# A nanobody against a gliding motility-associated domain

The starting design was a 125-residue nanobody set against a Bacteroidota protein, the gliding motility-associated C-terminal domain-containing protein. All structures and binding outcomes here were computed, not measured.

Target sequence: MVPNTFTPNGDGYNDRWEIELLDIFTEAVIEVYNTSGQRVYRSIGYNKAWDGTQNGKPLPTGTYYYVINLKVNADPLTGYVTIWR

Starting nanobody: EVQLQASGGGFVQPGGSLRLSCAASGYTFSSNPMGWFRQAPGKEREFVSAIGLSGSGSTYYADSVKGRFTISRDNSKNTVYLQMNSLRAEDTATYYCAPIGLFLLRSKAEREKYWGQGTQVTVSS

Backbone model:
């Protein structure tokens, strides 16, 4: 399940955007965008779950748009994820 | 209703081969990545292999089976296969197929209805 929220507040719970089974797809491209359309996260594969930072700086509480391309000739998975701080 | 029926298991000696099949129904097979998992007694279910939408598309393997197992699919038969060569005692397990693309969209609890009965593979001298 791709979670629609996580709370990267350092309490040890939901601090990272954990997406079960995504790490199997080592060629997958994961991108996250803010409401202005700027990309705030990109990875190839998902060995370490995203902690809601950009260049080491915490992103503000808000809703972001994700695109996950598994690279398996299927349409990308798209949706929204909310960071709660 | 989604149904998955794995078959082709059996008893085999170390170094032997088996070919598993998994017939799928109740969803759009051709638009869903498929996978194999296995569960040995007393252990948690673990990933074995996955395949993308084309028969020659992206394939993925657990390190423990790379080079020995080959996953394939035939969308005209709604069937995924696992060719298992050079079998070892540690490959003994119940093998399950799964619609791994649907699993990305489902909670662990919701996935439980998709596992089916599996097929037993026993590798013993």
């Amino acid at each position: 399940m791709v979670p629609n929220t996580f709370t990267p507040n350092g309490d040890g719970y939901n601090d990272r955007w954990e997406i079960e089974l995504l790490d199997i797809f080592t060629e997958a491209v994961i991108e996250v965008y803010n409401t202005s359309g700027q990309r705030v996260y990109r990875s190839i594969g998902y060995n370490k779950a995203w902690d809601g930072t950009q260049n080491g700086k915490p992103l503000p509480t808000g809703t972001y748009y994700y695109v996950i391309n598994l690279k398996v000739n299927a349409d990308p998975l798209t949706g929204y994820v909310t960071i709660w701080r | 209703e989604v149904q998955l029926q794995a078959s082709g298991g059996g008893f085999v000696q170390p170094g032997g081969s088996l070919r598993l099949s998994c017939a799928a129904s109740g969803y759009t097979f051709s638009s869903n990545p498929m996978g194999w998992f296995r569960q040995a007694p007393g252990k948690e279910r673990e990933f074995v292999s996955a395949i993308g939408l084309s028969g020659s598309g992206s394939t993925y393997y657990a390190d423990s089976v790379k080079g020995r197992f080959t996953i394939s699919r035939d969308n005209s038969k709604n069937t995924v296969y696992l060719q298992m060569n050079s079998l070892r005692a540690e490959d003994t397990a119940t093998y399950y197929c799964a619609p791994i693309g649907l699993f990305l969209l489902r909670s662990k609890a919701e996935r439980e209805k998709y596992w089916g009965q599996g097929t037993q593979v026993t590798v013993s001298s």

Numbering runs sequentially along each chain, with no antibody scheme. The binder's CDR3 loop made backbone hydrogen bonds with the target's N-terminus, rested Leu104 among target leucines, and paired Lys108 and Arg111 with target Glu20. CDR2 met the target loop from Lys71 to Ala74, while framework residues Phe37, Phe47 and Tyr60 covered target Leu21, Ile24 and Phe25.

## CDR2 and the hydrophobic stretch of CDR3

Trial 1 changed Leu53 to Ile and Ser107 to Asp. Leu53 had shared a backbone hydrogen bond with target Val72 and leaned on Asn73 and Ala74, while Ser107 grazed target Met1. The variant's predicted engagement faded relative to the baseline, the best design so far. It could not be placed reliably on the target, leaving the cause unclear.

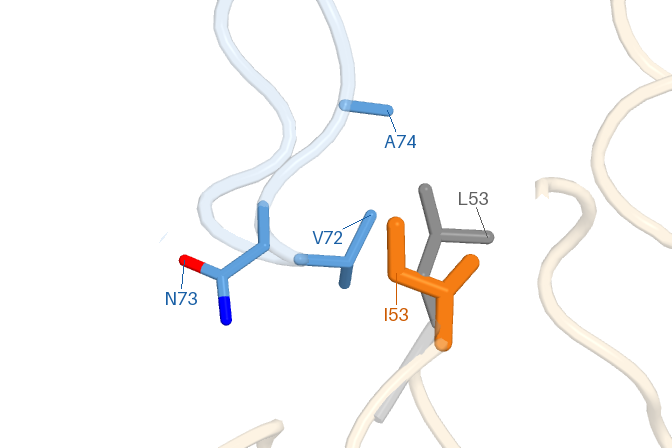
Leu53 to Ile beside target Val72, Asn73 and Ala74, with the old side chain gray, the new one orange and the target blue. Each close-up shows one of several predicted models, with close polar atoms joined by dashes; some don't hold up in repeat predictions, and the text doesn't count them.

Trial 2 changed Leu105, which only brushed target Met1 and Leu77, to Gly. Binding was predicted to be looser than the baseline's, and no dependable pose emerged. Glycine removes a hydrophobic side chain and frees the backbone, either of which may have unsettled CDR3.

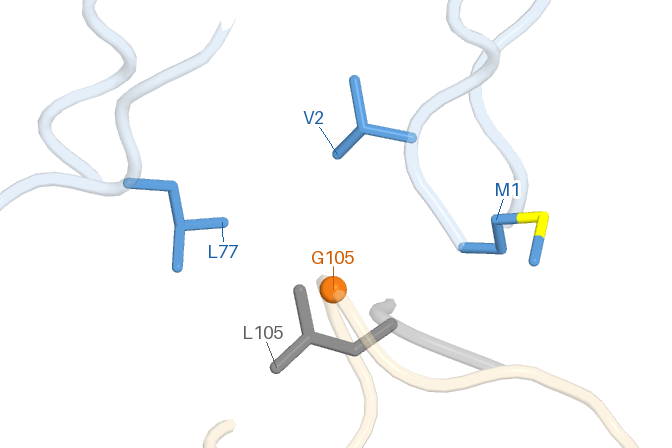
Leu105 to Gly near target Met1, Val2 and Leu77.

Trial 3 combined Leu53 to His with Ser58 to Glu. Leu53 lay along target Val72 to Ala74, and Ser58 hydrogen-bonded to the backbone of target Lys71. Computed affinity was lower than the baseline's. With no trustworthy structure, neither replacement could be singled out.

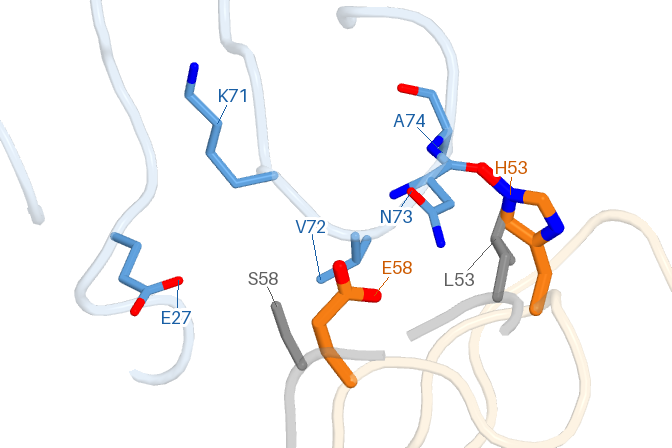
Leu53 to His and Ser58 to Glu, with target Glu27 and Lys71 to Ala74.

Trial 4 changed Ser58 to Gly, Leu104 to Ile and Leu105 to Ile. Ser58 had bonded to target Lys71, and Leu105 made only glancing contacts. Leu104 had backbone bonds to target Met1 and Val2 and nestled against Leu21, Leu22, Leu70 and Leu77. The modelled binder held on more tightly, and this variant became the baseline.

Ile104 kept the leucine contacts and added target Phe25. The backbone bonds to target Met1 and Val2 passed to Ile105, which also packed against Val2 and Leu77. Gly58 had no steady contact, and binder Phe103 lost its bond to target Met1. CDR3 may have settled into a better fit, though no replacement was tested alone.

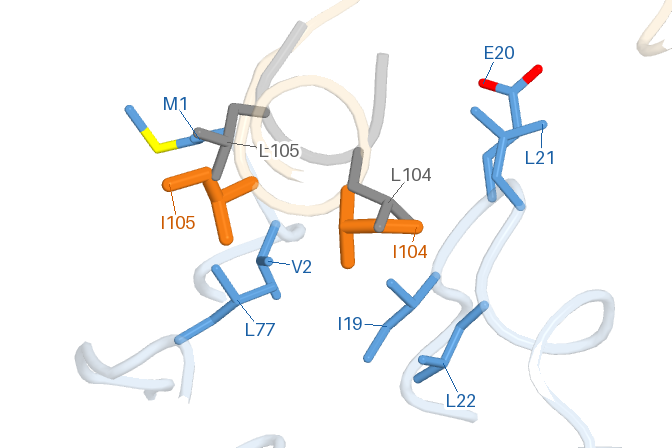
Leu104 to Ile and Leu105 to Ile among target Met1, Val2, Leu21, Leu22 and Leu77.

Trial 5 changed Arg106, by now only skimming target Met1 and Val2, to Leu. Predicted affinity went up, and the replacement was carried forward. Leu106 and Ile104 both formed backbone hydrogen bonds with target Met1, although some packing against target Leu21 and Leu22 was lost. Since those bonds involve no side chain, leucine probably helped indirectly, letting the loop lie better along a nonpolar segment.

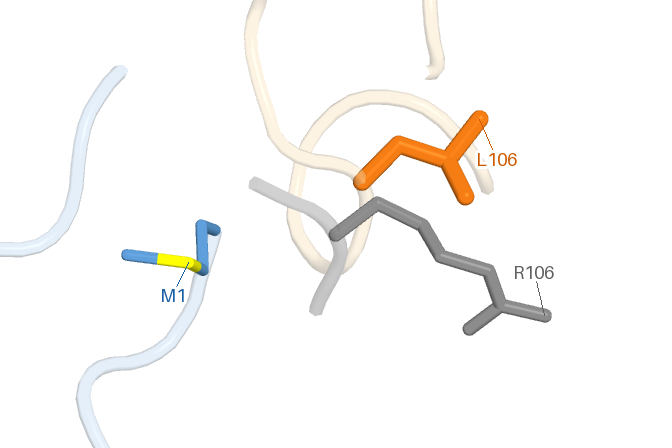
Arg106 to Leu beside target Met1.

## Around target Val72 and the leucine patch

Trial 6 changed Gly52 to Asn and Gly57 to Pro. Both glycines lightly touched target Val72, and Gly57 also grazed Lys71 and Asn73. Modelled engagement fell sharply. Asn52 packed against target Val72 and Pro57 against Glu27, but binder Leu53 lost its hold on target Val72 and Ala74, and Ser54 its hydrogen bond to target Asn73. CDR2 may need the small size or backbone freedom of at least one glycine.

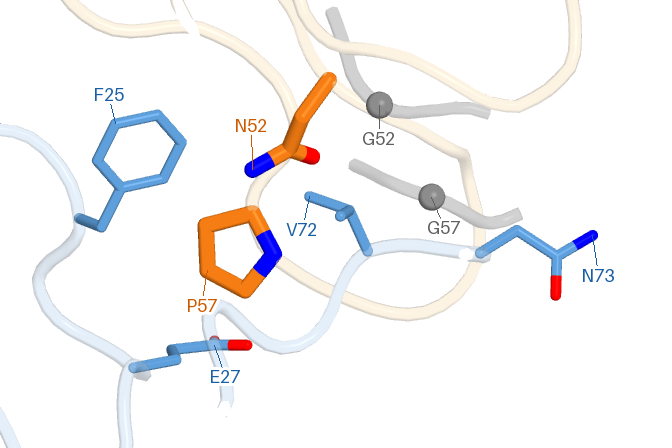
Gly52 to Asn and Gly57 to Pro, with target Phe25, Glu27, Val72 and Asn73.

Trial 7 changed Gly57 to Asn, Ile104 to Tyr and Arg111 to Ser. Gly57 skirted the target's Val72 loop, Ile104 sat against target Phe25, Leu70 and Leu77, and Arg111 formed a salt bridge with target Glu20. Binding was predicted to be far looser, with no reliable pose. Crowding by tyrosine and loss of the charge pair were both plausible causes.

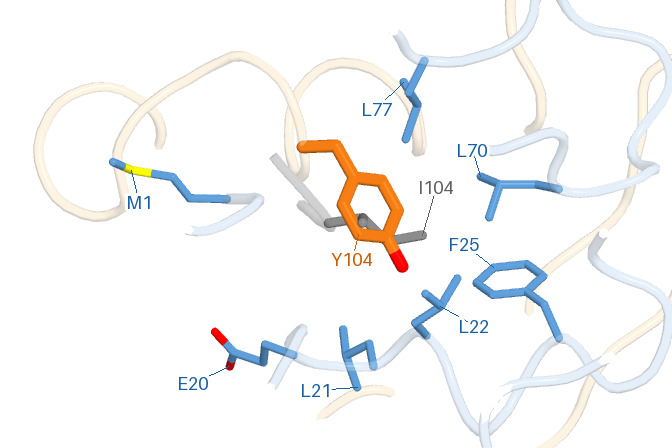
Ile104 to Tyr among target Leu21, Phe25, Leu70 and Leu77.

Trial 8 changed Ser54, hydrogen-bonded to target Asn73, to Arg. Computed affinity was similar, and the baseline stayed. Arg54 hardly reached Asn73, suggesting that the serine's bond had contributed little.

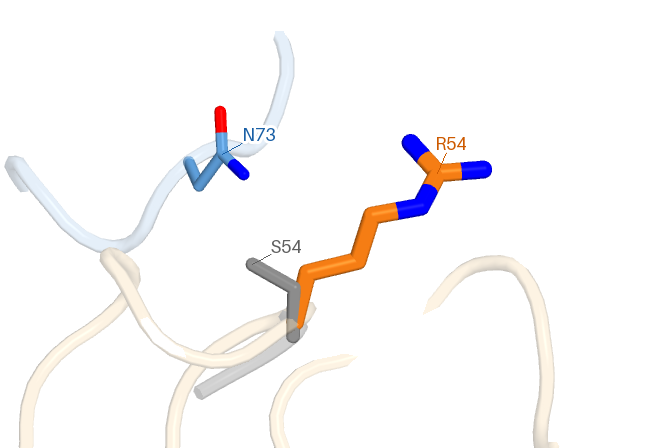
Ser54 to Arg beside target Asn73.

Trial 9 shortened both Ile104 and Ile105 to Val. Each had touched target Leu77, and Ile104 also reached Phe25 and Leu70. The modelled binder held on more loosely. Both valines still met target Leu77, and Val104 kept the backbone bond to target Met1, but its packing against Phe25 and Leu70 disappeared. Valine, one carbon smaller, was probably too short to span the patch.

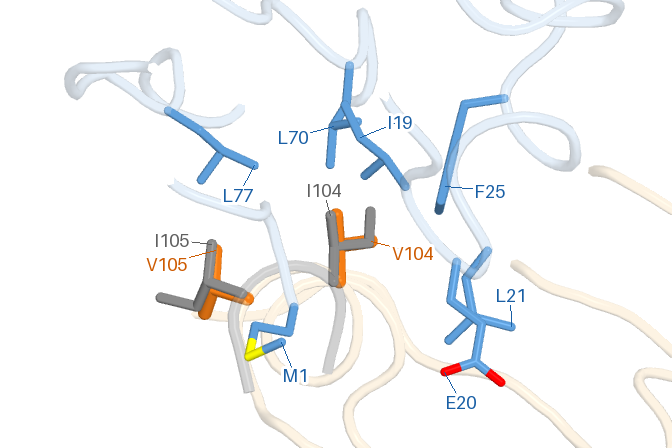
Ile104 to Val and Ile105 to Val, with target Met1, Phe25, Leu70 and Leu77.

Trial 10 changed only Ile104, on that same patch, to Gln. Predicted affinity dropped steeply, and no convincing pose remained. The likely problem was a polar amide among hydrophobic side chains that could not satisfy its hydrogen bonds.

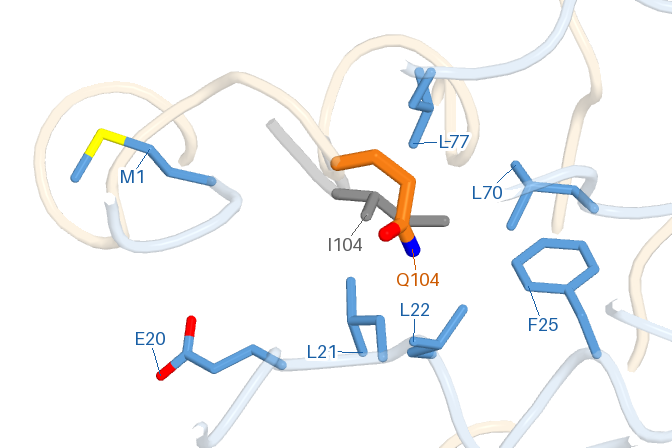
Ile104 to Gln among target Leu21, Phe25, Leu70 and Leu77.

## Along target Met1, Glu20 and Leu77

Trial 11 changed Gly58, which had no steady partner, to Pro, and Ile105, which rested on target Leu77, back to Leu. Predicted engagement strengthened, making this the new baseline. Pro58 met target Val72, and Leu105 stayed against Leu77.

Elsewhere, binder Pro33 gained contact with target Phe25, Ile104 regained target Leu21, and Tyr60 traded its packing on target Val72 for a hydrogen bond to Glu27. Binder Ser54 and Ser56 lost their bonds to target Asn73. The gain may have come from several small adjustments across the interface.

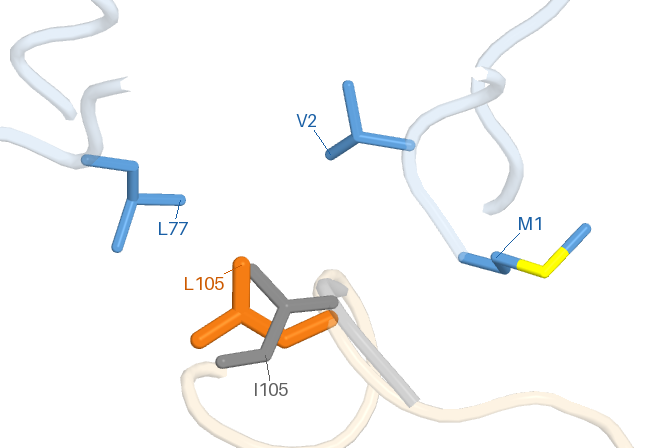
Ile105 to Leu near target Met1, Val2 and Leu77.

Trial 12 changed Leu53 to Thr, Leu105 to Gly and Leu106 to Arg. These leucines had contacted target Ala74, Leu77 and Met1, respectively. Binding was computed to be far looser. Thr53 made hydrogen bonds to target Val72 and Asn73, and Gly105 to target Glu20, but positions 104 and 106 lost their backbone bonds to Met1. The new bonds apparently could not offset two CDR3 residues that had each fared worse than leucine before.

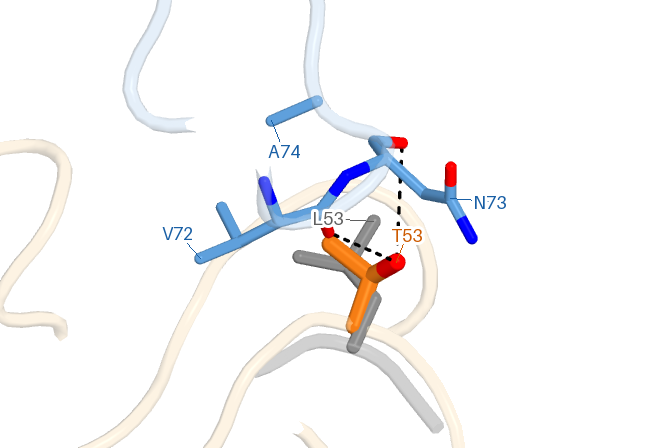
Leu53 to Thr beside target Val72, Asn73 and Ala74.

Trial 13 changed Leu105 to Trp, Leu106 to Val and Arg111 to Tyr, whose respective target partners had been Leu77, Met1 and Glu20. Predicted affinity was much lower, and the binder's placement was uncertain. Tryptophan's bulk or the missing positive charge may have contributed.

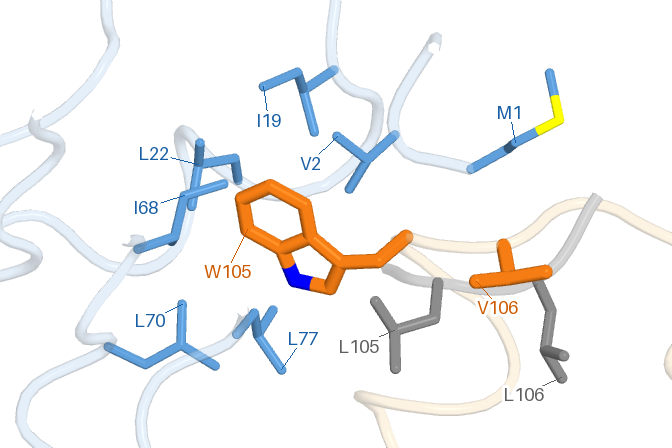
Leu105 to Trp and Leu106 to Val, laid onto the earlier design's pose near target Met1, Val2 and Leu77.

Trial 14 changed Phe103 to Met, Ser107 to Asp and Lys108 to Tyr. Phe103 had covered target Leu21, Ser107 grazed Met1, and Lys108 formed a salt bridge with Glu20. The modelled binder held on far more loosely. Met103 scarcely reached target Leu21, Asp107 lay against Met1, and Tyr108 packed against and hydrogen-bonded to Glu20. Binder Tyr60 also lost its bond to target Glu27. The new contacts were perhaps poor substitutes for aromatic packing and a charge pair.

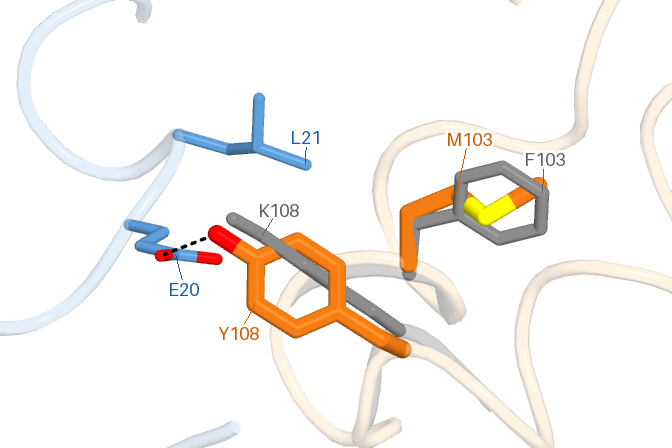
Phe103 to Met and Lys108 to Tyr beside target Glu20 and Leu21.

## Contacts across the three binder loops

Trial 15 changed Pro58, which lay against target Val72, to Ser. Predicted affinity held steady, and the baseline kept proline. Ser58 made only faint contacts, but binder Ser56 and Tyr60 now packed against Val72, possibly compensating.

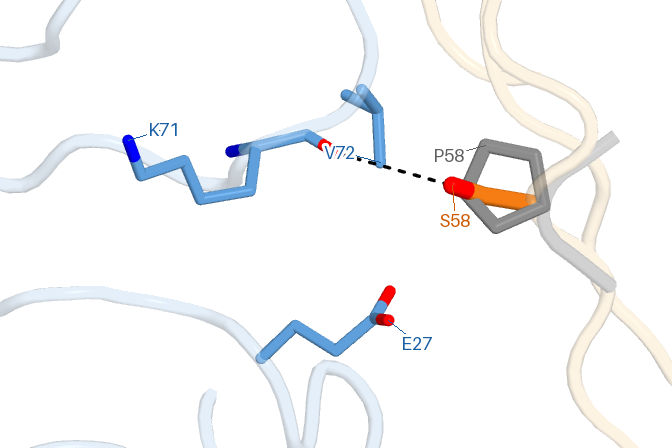
Pro58 to Ser near target Glu27, Lys71 and Val72.

Trial 16 changed Pro33 to Leu and Leu106 to Lys. Pro33, in CDR1, had touched target Phe25 and Val72, while Leu106 bonded to the backbone of target Met1. Computed engagement weakened greatly, with no reliable pose to explain it. Lysine may have shared arginine's disadvantage at 106, but its effect was not isolated.

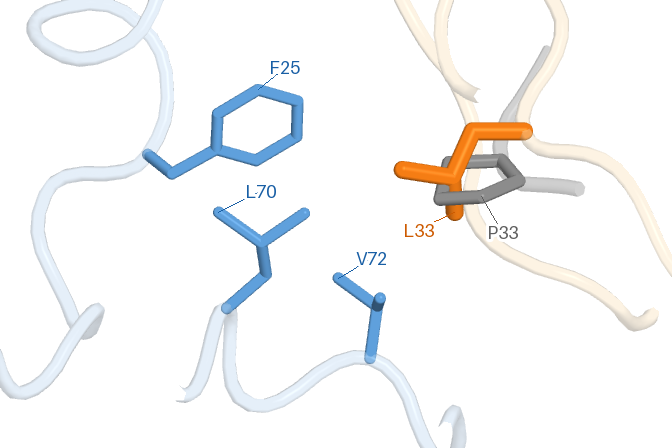
Pro33 to Leu near target Phe25, Leu70 and Val72.

Trial 17 changed Leu53, resting on target Ala74, to Glu, and Leu105, resting on target Leu77, to Phe. Binding was predicted to be far looser. Glu53 met target Asn73 and Phe105 kept Leu77, but the contacts gained by binder Pro33, Tyr60 and Ile104 in trial 11 vanished. The added charge or larger ring may have shifted the binder.

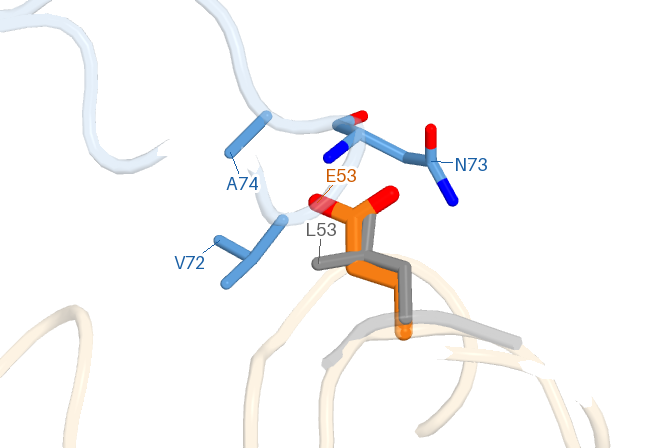
Leu53 to Glu beside target Val72, Asn73 and Ala74.

Trial 18 changed Leu105 to Phe, Leu106 to Lys and Ala109 to Ser. The leucines had contacted target Leu77 and Met1, while Ala109 had no steady partner. Modelled affinity was far lower, and no pose could be trusted. An aromatic at 105 and lysine at 106 had both appeared in earlier losses, making them the likelier causes.

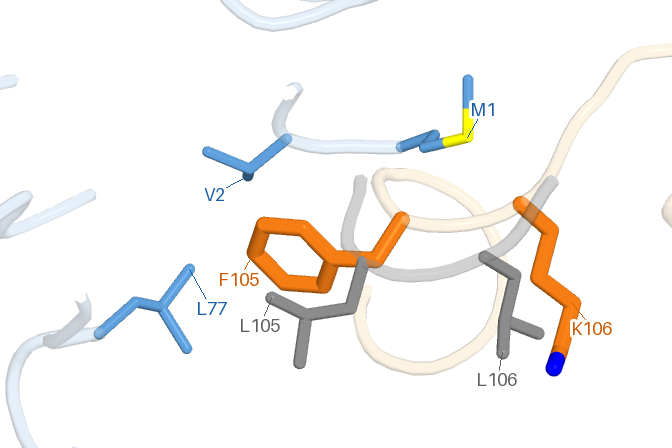
Leu105 to Phe and Leu106 to Lys near target Met1, Val2 and Leu77.

## The whole interface

The best design came from trial 11 and was predicted to bind far better than the start, with moderate confidence in its modelled interface. Its net replacements were Ser58 to Pro, Leu104 to Ile and Arg106 to Leu.

Final nanobody: EVQLQASGGGFVQPGGSLRLSCAASGYTFSSNPMGWFRQAPGKEREFVSAIGLSGSGPTYYADSVKGRFTISRDNSKNTVYLQMNSLRAEDTATYYCAPIGLFILLSKAEREKYWGQGTQVTVSS

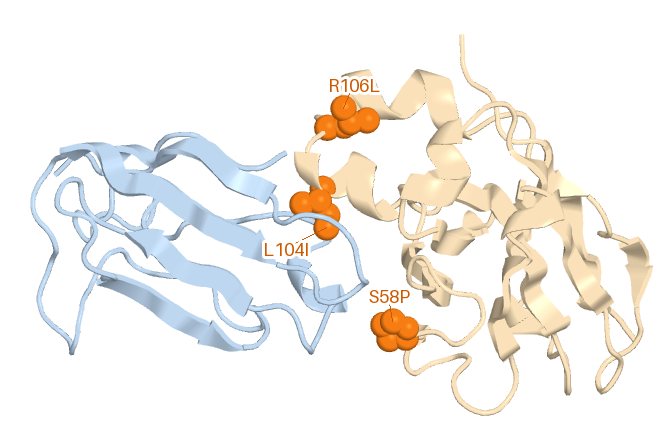
The final complex, with the target pale blue, the binder pale orange and side chains that differ from the start as orange spheres.

The predictions favored a binder with medium-sized aliphatic side chains in CDR3: Ile104 against target Leu21, Phe25 and Leu70, Leu105 against target Leu77, and Leu106 joining Ile104 in backbone bonds to target Met1. They disfavored glutamine at 104, glycine at 105, arginine at 106 and paired valines at 104 and 105. Aromatics at 104 or 105 and lysine at 106 also fared badly, though always alongside other replacements.

Around that core, the favored design kept positive Lys108 and Arg111 beside target Glu20, and aromatic Phe37, Phe47, Tyr60 and Phe103 over target Leu21, Ile24 and Phe25. It also retained binder Pro33, Gly52, Leu53 and Gly57, although none of these surrounding positions was tested alone. Binder positions 54 and 58 allowed some variation. Overall, the predictions favored preserving hydrophobic fit and backbone pairing with the target's N-terminus over adding hydrogen bonds around target Asn73.